Client: The target is large ribosomal subunit protein eL30 from Euryarchaeota: MDVNREIKRTVDTGKVILGTNKSINSLKTGNAKMIIYTQNCPKSIKEDILYYSKISSIPILEFGGTSLELGTVCGKPFLVSVMAVMSPGESNILSGGKVYGN

The starting antibody Fv, numbered sequentially along each chain, is: VH: QVQLVQSGAEVKKPGASVKVSCKASGYNIRDDSTNWVRQATGQGLEWMGGMYALYGLTGYAQKFQGRVTMTTNTAISTAYMELSSLRSEDTAVYYCVRGIYRDTGDQDDNYFDPWGQGTLVTVSS VL: QSVLTQPPSASGTPGQRVTISCSGSSSNIEINDVSWYQQLPGTAPKLLIYSNNKRPSGVPDRFSGSKSGTSASLAIGGLQSEDEADYYCAAEGSSGSTAAVFGGGTRLTVL

Predicted starting complex, target first:
Amino acid sequence: MDVNREIKRTVDTGKVILGTNKSINSLKTGNAKMIIYTQNCPKSIKEDILYYSKISSIPILEFGGTSLELGTVCGKPFLVSVMAVMSPGESNILSGGKVYGN
Amino acid sequence: QVQLVQSGAEVKKPGASVKVSCKASGYNIRDDSTNWVRQATGQGLEWMGGMYALYGLTGYAQKFQGRVTMTTNTAISTAYMELSSLRSEDTAVYYCVRGIYRDTGDQDDNYFDPWGQGTLVTVSS
Amino acid sequence: QSVLTQPPSASGTPGQRVTISCSGSSSNIEINDVSWYQQLPGTAPKLLIYSNNKRPSGVPDRFSGSKSGTSASLAIGGLQSEDEADYYCAAEGSSGSTAAVFGGGTRLTVL
Repeated sequence: MDVNREIKRTVDTGKVILGTNKSINSLKTGNAKMIIYTQNCPKSIKEDILYYSKISSIPILEFGGTSLELGTVCGKPFLVSVMAVMSPGESNILSGGKVYGN
Repeated sequence: QVQLVQSGAEVKKPGASVKVSCKASGYNIRDDSTNWVRQATGQGLEWMGGMYALYGLTGYAQKFQGRVTMTTNTAISTAYMELSSLRSEDTAVYYCVRGIYRDTGDQDDNYFDPWGQGTLVTVSS
Repeated sequence: QSVLTQPPSASGTPGQRVTISCSGSSSNIEINDVSWYQQLPGTAPKLLIYSNNKRPSGVPDRFSGSKSGTSASLAIGGLQSEDEADYYCAAEGSSGSTAAVFGGGTRLTVL
């Protein structure tokens, strides 16, 4: 899977939330289909994402880049540290996530 | 006082390009995005795109992809929007506006403030 | 055809409370914050409400915003003649390259 292509396709054809607090809230309420977070996302935020993903059985994906790179992939004029997939649209992004239960 | 001041009105022929400038004062133009919104006479507001100068991030509305370029010269605190291949439908007032997006973990603010005074671009033969 | 739907006009008399609706969808208003802009005749838009219900400094408290489901509302209490303007809602779009989508605008007349 080309993760960048599938993220762009999700933004273009699906429904997404961009922003750390809004994305984590969608995870807490069980409404998100997936959470994507960046390598430079703060450790405490990563820990919250992992915890709520396990509880909600919502898959997560660590984006292989920084918030700058994720903002670029999303085609947005701002940084993106955390995003939620609410609908994948035409993308295959959901097959790239994991629910950590180990 | 935070302020955006735009270049003056322009009259263009179809097929030409226009470059509108937007000078920022009272804040560091590189620290927030500069966005461009247009309004045809008697019509609503249409977001065209934006640029976050600190990181060189751009986002353009799909309608304008391939015809719009947004740049910033941070040394003179000035943003630019260039629209090419002009048509009569491009006749509008063009606004620059500071976009506030703050993803700090505590708040996710996303709004436009302040707005420039607008630049009328008229495209006619 | 605006993605966010507003009534094209609204009216009230001085002292009344007027509400202006903004109807969106699960792709925008339901999942993203709403802002409101006032455009007085012949001028640029001005921020009125951000993050659904927050007022920037200098905006009177008779302006308030709310959001429920796929709809947002701007309320103007104690209507004054200077409130005669066009009002636009905006929301972050959840798809495509669009960072914001605007409502079609509501022209408020103070009778």

Consultant: Every structure and every change in binding here is a prediction, not a measurement.

Client: What does L:N32H + L:S94T do? L:Asn32 grazes the target's Lys22, and L:Ser94 has a backbone-to-backbone hydrogen bond with its Val16.

Consultant: Predicted binding is essentially unchanged, so the starting design remains the incumbent. L:His32 brushes target Val16 and Ile17, while L:Thr94 loses the backbone bond and just reaches Gly14. H:Asp108 gains a backbone bond to Lys22, which may offset the loss. Unprefixed residues are always the target's.

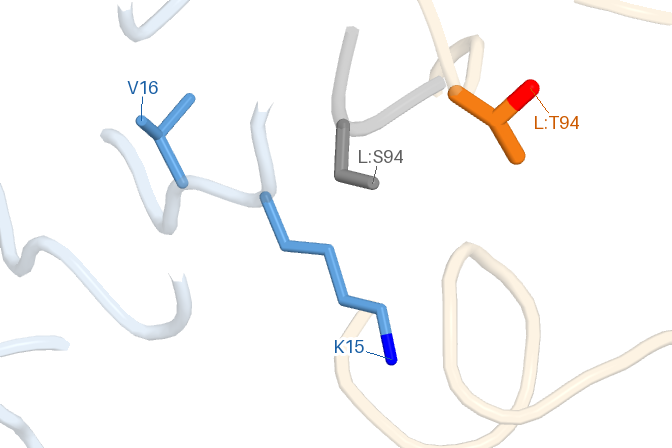
L:S94T near Lys15 and Val16, with the old side chain gray, the new one orange and target residues blue. Here and below, any dashes link polar atoms that lie close in one sampled model; a bond that most other predictions lack is treated as absent in the text.

Client: And H:G59N + H:D103Y + H:G105D + L:G96D? H:Asp103 sits against Gly19 and Thr20, hydrogen-bonding to the latter, and the L:Gly96 backbone bonds to Val11 and Lys76. Both heavy-chain glycines make only faint contact.

Consultant: This mutant ranks worse. Its placement on the target is too uncertain to describe new contacts. Losing the H:Asp103 bonds is a plausible cause, but no mutation can be singled out.

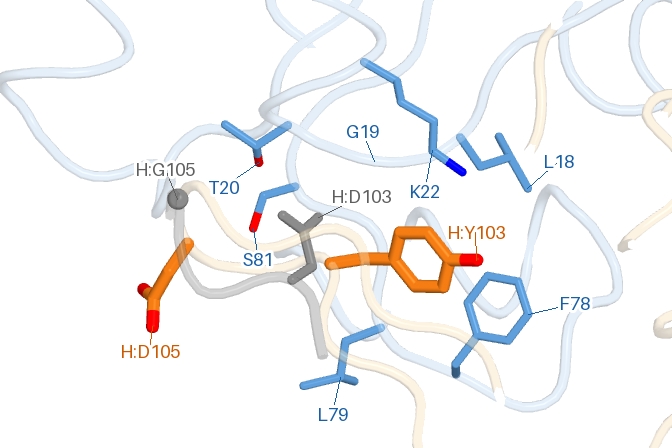
H:D103Y and H:G105D, with target residues including Gly19, Thr20, Lys22 and Phe78.

Client: What about H:T58F? H:Thr58 skims the loop of Gly75, Lys76 and Pro77.

Consultant: It ranks about the same and is not kept. The phenylalanine skims the same loop, though H:Leu57 gains contact with Gly71. The ring apparently finds little surface to bury.

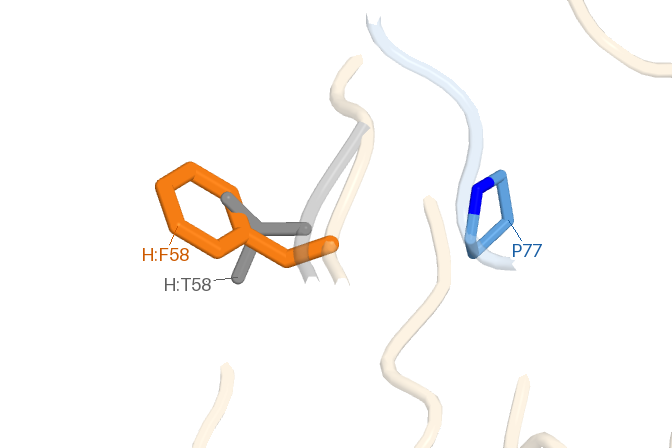
H:T58F beside target Pro77.

Client: How does H:G105Y fare? H:Gly105 lightly touches Thr20 and Asn21.

Consultant: Predicted affinity is far higher, and this becomes the incumbent. H:Tyr105 reaches from CDR-H3 to the helical residues Ile24, Ile45 and Asp48, and hydrogen-bonds to Asp48. Tyrosine probably suits this patch because its ring covers the nonpolar isoleucines while its hydroxyl can pair with the carboxylate. As the only mutation, it earns the credit.

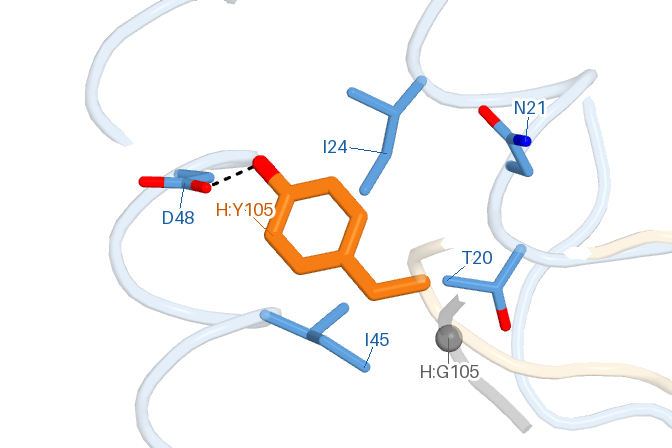
H:G105Y with Thr20, Asn21, Ile24, Ile45 and Asp48.

Client: What of H:L57F + L:S27Y + L:D33G + L:S95G? H:Leu57 nestles among Leu68, Thr72, Pro77, Phe78 and Leu79. L:Ser27 rests on Lys15, L:Asp33 forms a salt bridge with Lys22, and L:Ser95 grazes Val11 and Asp12.

Consultant: Computed binding goes down. H:Phe57 shifts toward Gly75 and Lys76, leaving Leu68, Phe78 and Leu79, and L:Gly33 loses the salt bridge. L:Tyr27 still meets Lys15. New hydrogen bonds, including one from the L:Gly95 backbone to Lys76, seem not to repay the lost nonpolar fit and charge pairing.

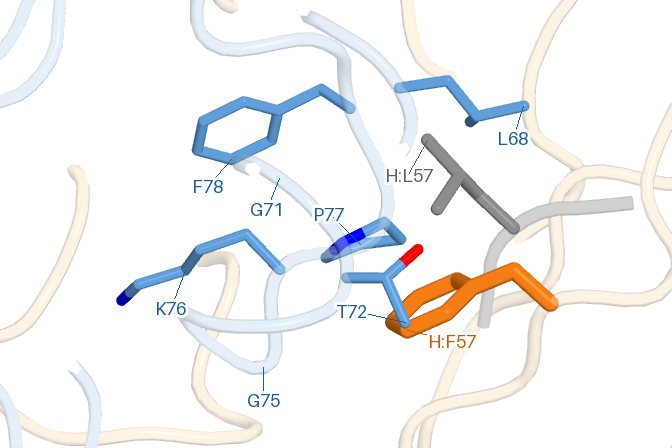
H:L57F among target residues including Leu68, Thr72, Pro77 and Phe78.

Client: And H:Y55V + L:S26E? H:Tyr55 lies against Leu68 and Leu79, and L:Ser26 hydrogen-bonds to Lys15.

Consultant: The mutant is expected to be a weaker binder than the incumbent. H:Val55 keeps only Leu68, while L:Glu26 forms a salt bridge with Lys15. Exposed salt bridges often add little, and H:Asp108 also loses its bond to the Thr20 backbone, so the cost need not come from the smaller valine.

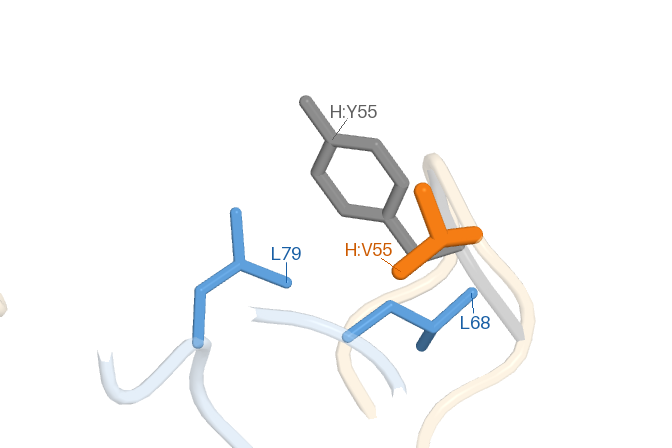
H:Y55V with Leu68 and Leu79.

Client: What happens with H:Y105A + L:S95G + L:G96S + L:A99F? H:Tyr105 covers Ile24, Ile45 and Asp48, and L:Gly96 bonds to Val11 and Lys76. L:Ser95 brushes Val11 and Asp12, as L:Ala99 does Lys76 and Pro77.

Consultant: Predicted binding is reduced. L:Gly95 takes over the backbone bonds, L:Ser96 bonds to Asp12, and L:Phe99 meets Phe78. But H:Ala105 cannot reach the isoleucine patch, and that loss probably outweighs the light-chain gains.

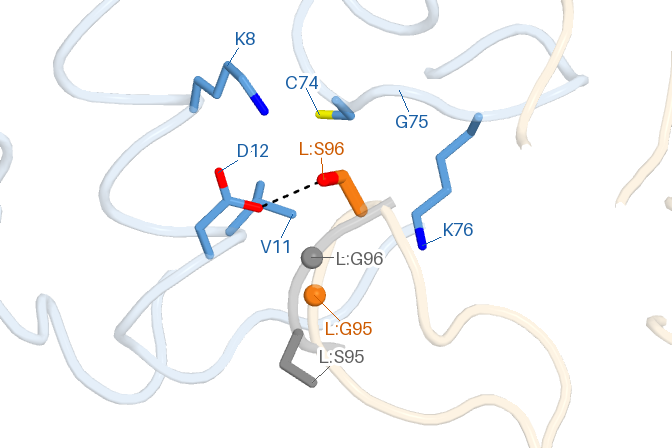
L:G96S and L:S95G near target residues including Val11, Asp12 and Lys76.

Client: How about H:Y52D + H:Y105G + L:E92D + L:T98S? H:Tyr52 rests on Pro77 and H:Tyr105 on the isoleucine patch. L:Glu92 pairs with Lys22, and the L:Thr98 backbone bonds to Lys76.

Consultant: Predicted affinity is lower. L:Asp92 preserves the salt bridge, but the other three new residues hardly reach the target. Uncovering the isoleucines is again a likely contributor, though it is not isolated here.

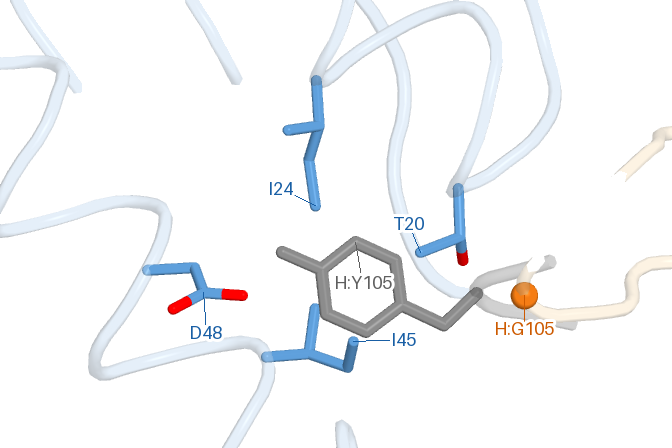
H:Y105G with Thr20, Ile24, Ile45 and Asp48.

Client: And H:Y52H + H:D106E + L:S94A + L:A99V? In the incumbent, H:Tyr52 contacts Pro77 and L:Ser94 contacts Val16. H:Asp106 grazes Asn21, and L:Ala99 grazes Lys76 and Pro77.

Consultant: It ranks far better, and all four mutations carry forward. L:Val99 settles against Pro77, and the H:Glu106 backbone bonds to Asn21. H:His52 only skims Pro77, and L:Ala94 skims Val11 and Gly14. Valine's branched side chain may fit the proline ring better than alanine does, but the gain belongs to the set.

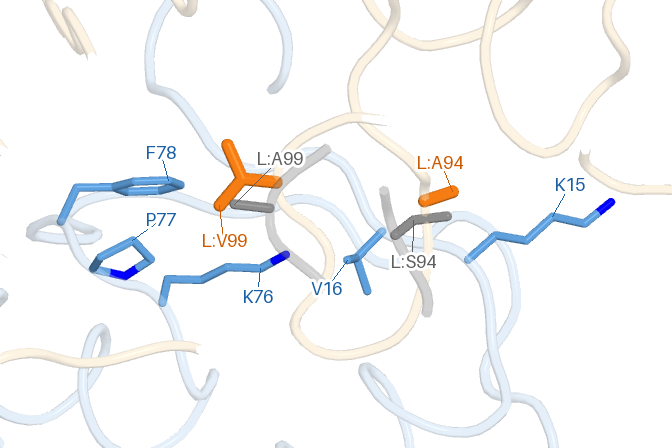
L:S94A and L:A99V with Lys15, Val16, Lys76, Pro77 and Phe78.

Client: What does H:Y55D do? The tyrosine still lies on Leu68 and Leu79.

Consultant: Computed binding holds about level, and the incumbent stays. H:Asp55 merely brushes Leu68, and H:Glu106 loses its Asn21 bond, while L:Glu92 gains a salt bridge to Lys22 and L:Ala94 a backbone bond to Lys76. Either these gains compensate or the ring matters less than its contacts suggest.

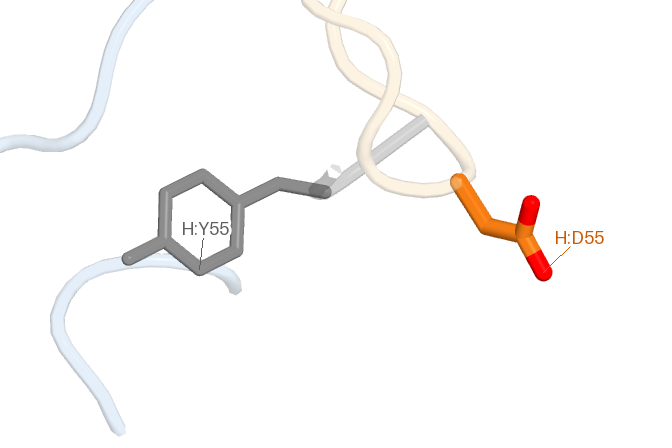
H:Y55D, with the old binder laid onto the new pose and no target residue near enough to draw.

Client: And L:N32V? L:Asn32 lightly touches Val16, Ile17 and Lys22.

Consultant: Predicted affinity is about the same, so the asparagine stays. L:Val32 has no consistent contact, and the bonds from L:Ser26 to Lys15 and L:Ser97 to Gly75 disappear. These interactions seem to contribute little here.

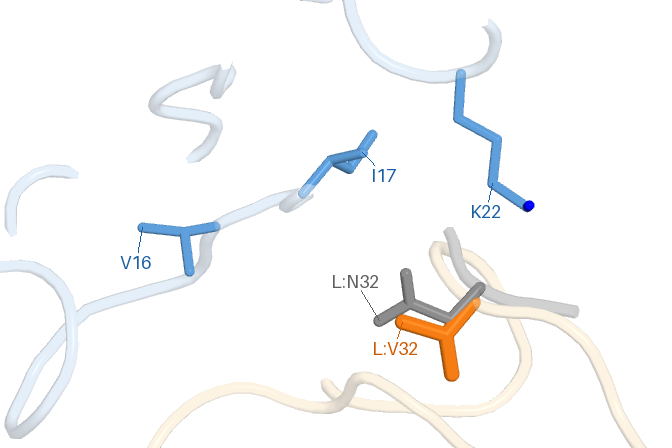
L:N32V near Val16, Ile17 and Lys22.

Client: What about H:G59R? H:Gly59 just reaches Gly75 and Pro77.

Consultant: Computed binding goes down sharply. H:Arg59 presses against Gly75 and bonds to its backbone, but brings a positive charge close to Lys8. H:Leu57 loses Leu79, and the bonds from H:Glu106 to Asn21 and L:Gly96 to Lys76 vanish. Repulsion and crowding probably both play a part.

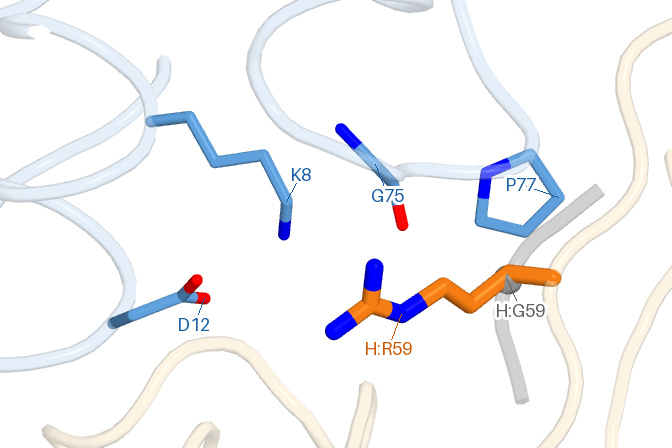
H:G59R with Lys8, Asp12, Gly75 and Pro77.

Client: How does H:T58E + L:S95T fare? H:Thr58 skims Gly75 through Pro77, and L:Ser95 now rests against Asp12.

Consultant: Predicted binding is improved, making this the incumbent. Both new residues touch only lightly: H:Glu58 at the same loop, L:Thr95 at Val11, Asp12, Gly14 and Lys76. Their own contacts don't explain the gain. It may be indirect, since L:Asn32 gains a bond to the Val16 backbone and L:Glu92 a salt bridge to Lys22.

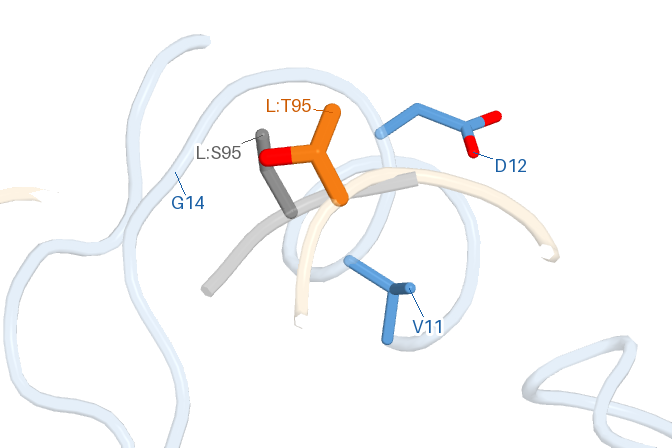
L:S95T near Val11, Asp12 and Gly14.

Client: And H:D108E + L:T95S? H:Asp108 sits against Gly19, bonds to the backbone of Thr20, Asn21 and Lys22, and forms a salt bridge with Lys22. L:Thr95 has only those light contacts.

Consultant: This mutant ranks worse. H:Glu108 keeps the backbone bonds but loses Gly19 and the salt bridge, and L:Ser95 brushes Val11 and Gly14. H:Glu106, L:Asn32 and L:Ser97 also lose hydrogen bonds. Glutamate may be too long for the site, although undoing L:S95T could contribute.

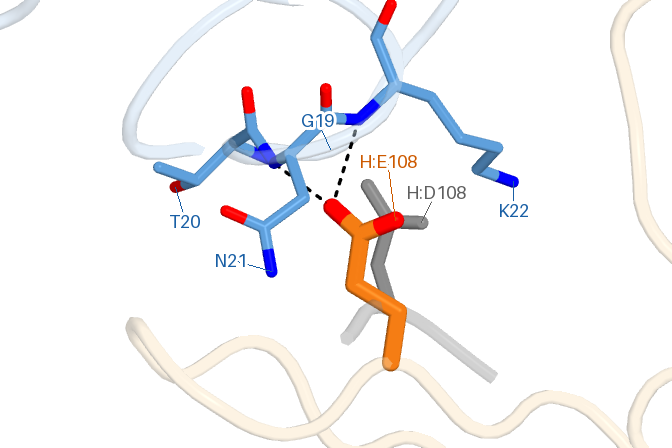
H:D108E with Gly19, Thr20, Asn21 and Lys22.

Client: What of H:D108P + L:G96T? H:Asp108 grips Gly19 through Lys22, and the L:Gly96 backbone bonds to Val11 and Lys76.

Consultant: Predicted affinity is far lower. H:Pro108 merely rests on Asn21, having no carboxylate to accept hydrogen bonds or pair with lysine. L:Thr96 loses its backbone bonds, perhaps because threonine cannot adopt glycine's conformation. Either loss could be responsible, or both.

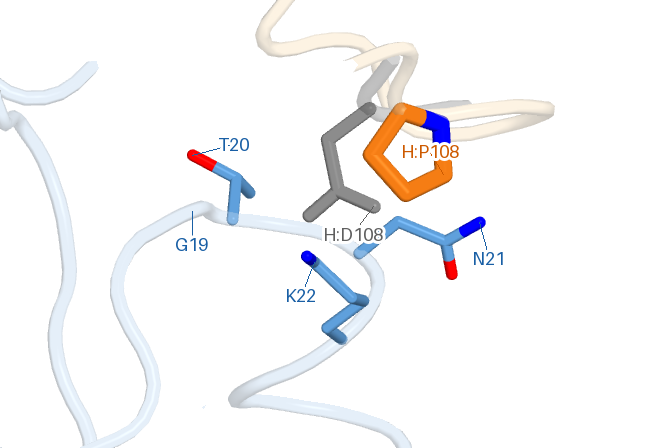
H:D108P with Gly19, Thr20, Asn21 and Lys22.

Client: Which design is best overall?

Consultant: The one carrying H:Y52H + H:T58E + H:G105Y + H:D106E + L:S94A + L:S95T + L:A99V. It is expected to be a far stronger binder than the start, and its interface is modelled with confidence. Its sequence is: VH: QVQLVQSGAEVKKPGASVKVSCKASGYNIRDDSTNWVRQATGQGLEWMGGMHALYGLEGYAQKFQGRVTMTTNTAISTAYMELSSLRSEDTAVYYCVRGIYRDTYEQDDNYFDPWGQGTLVTVSS VL: QSVLTQPPSASGTPGQRVTISCSGSSSNIEINDVSWYQQLPGTAPKLLIYSNNKRPSGVPDRFSGSKSGTSASLAIGGLQSEDEADYYCAAEGATGSTVAVFGGGTRLTVL

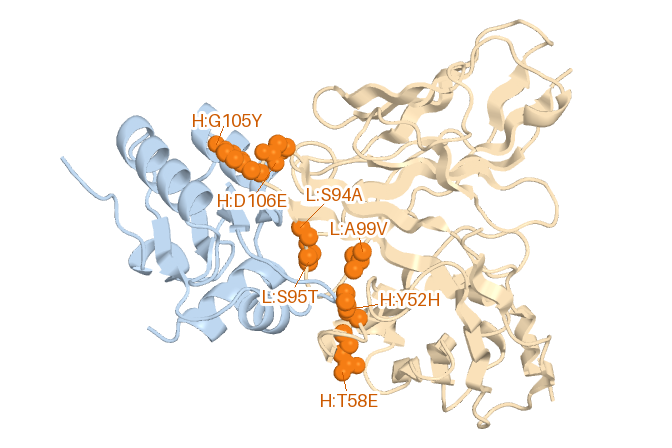
The whole final complex, target pale blue and binder pale orange, with side chains that differ from the start as orange spheres.

Client: So what does this target want from a binder?

Consultant: Most clearly, the predictions favor H:Tyr105, an aromatic ring with a polar tip, over Ile24, Ile45 and Asp48. They also favor short acidic side chains, H:Asp103 and H:Asp108, along Gly19 to Lys22, with L:Asp33 and L:Glu92 meeting the charge of Lys22. Medium-sized aliphatic residues appear to suit the surface around Pro77, as H:Leu57 and L:Val99 do, and a glycine in CDR-L3, here L:Gly96, offers its backbone to Val11 and Lys76. Apart from H:Tyr105, these preferences rest on contacts and combined mutations, so they are less certain.

H:Tyr55, H:Thr58 and L:Asn32 each tolerate a lone replacement with little predicted change. The predictions argue against shrinking H:Tyr105, lengthening or removing the acid of H:Asp108, and replacing H:Gly59 with a bulky positive side chain near Lys8.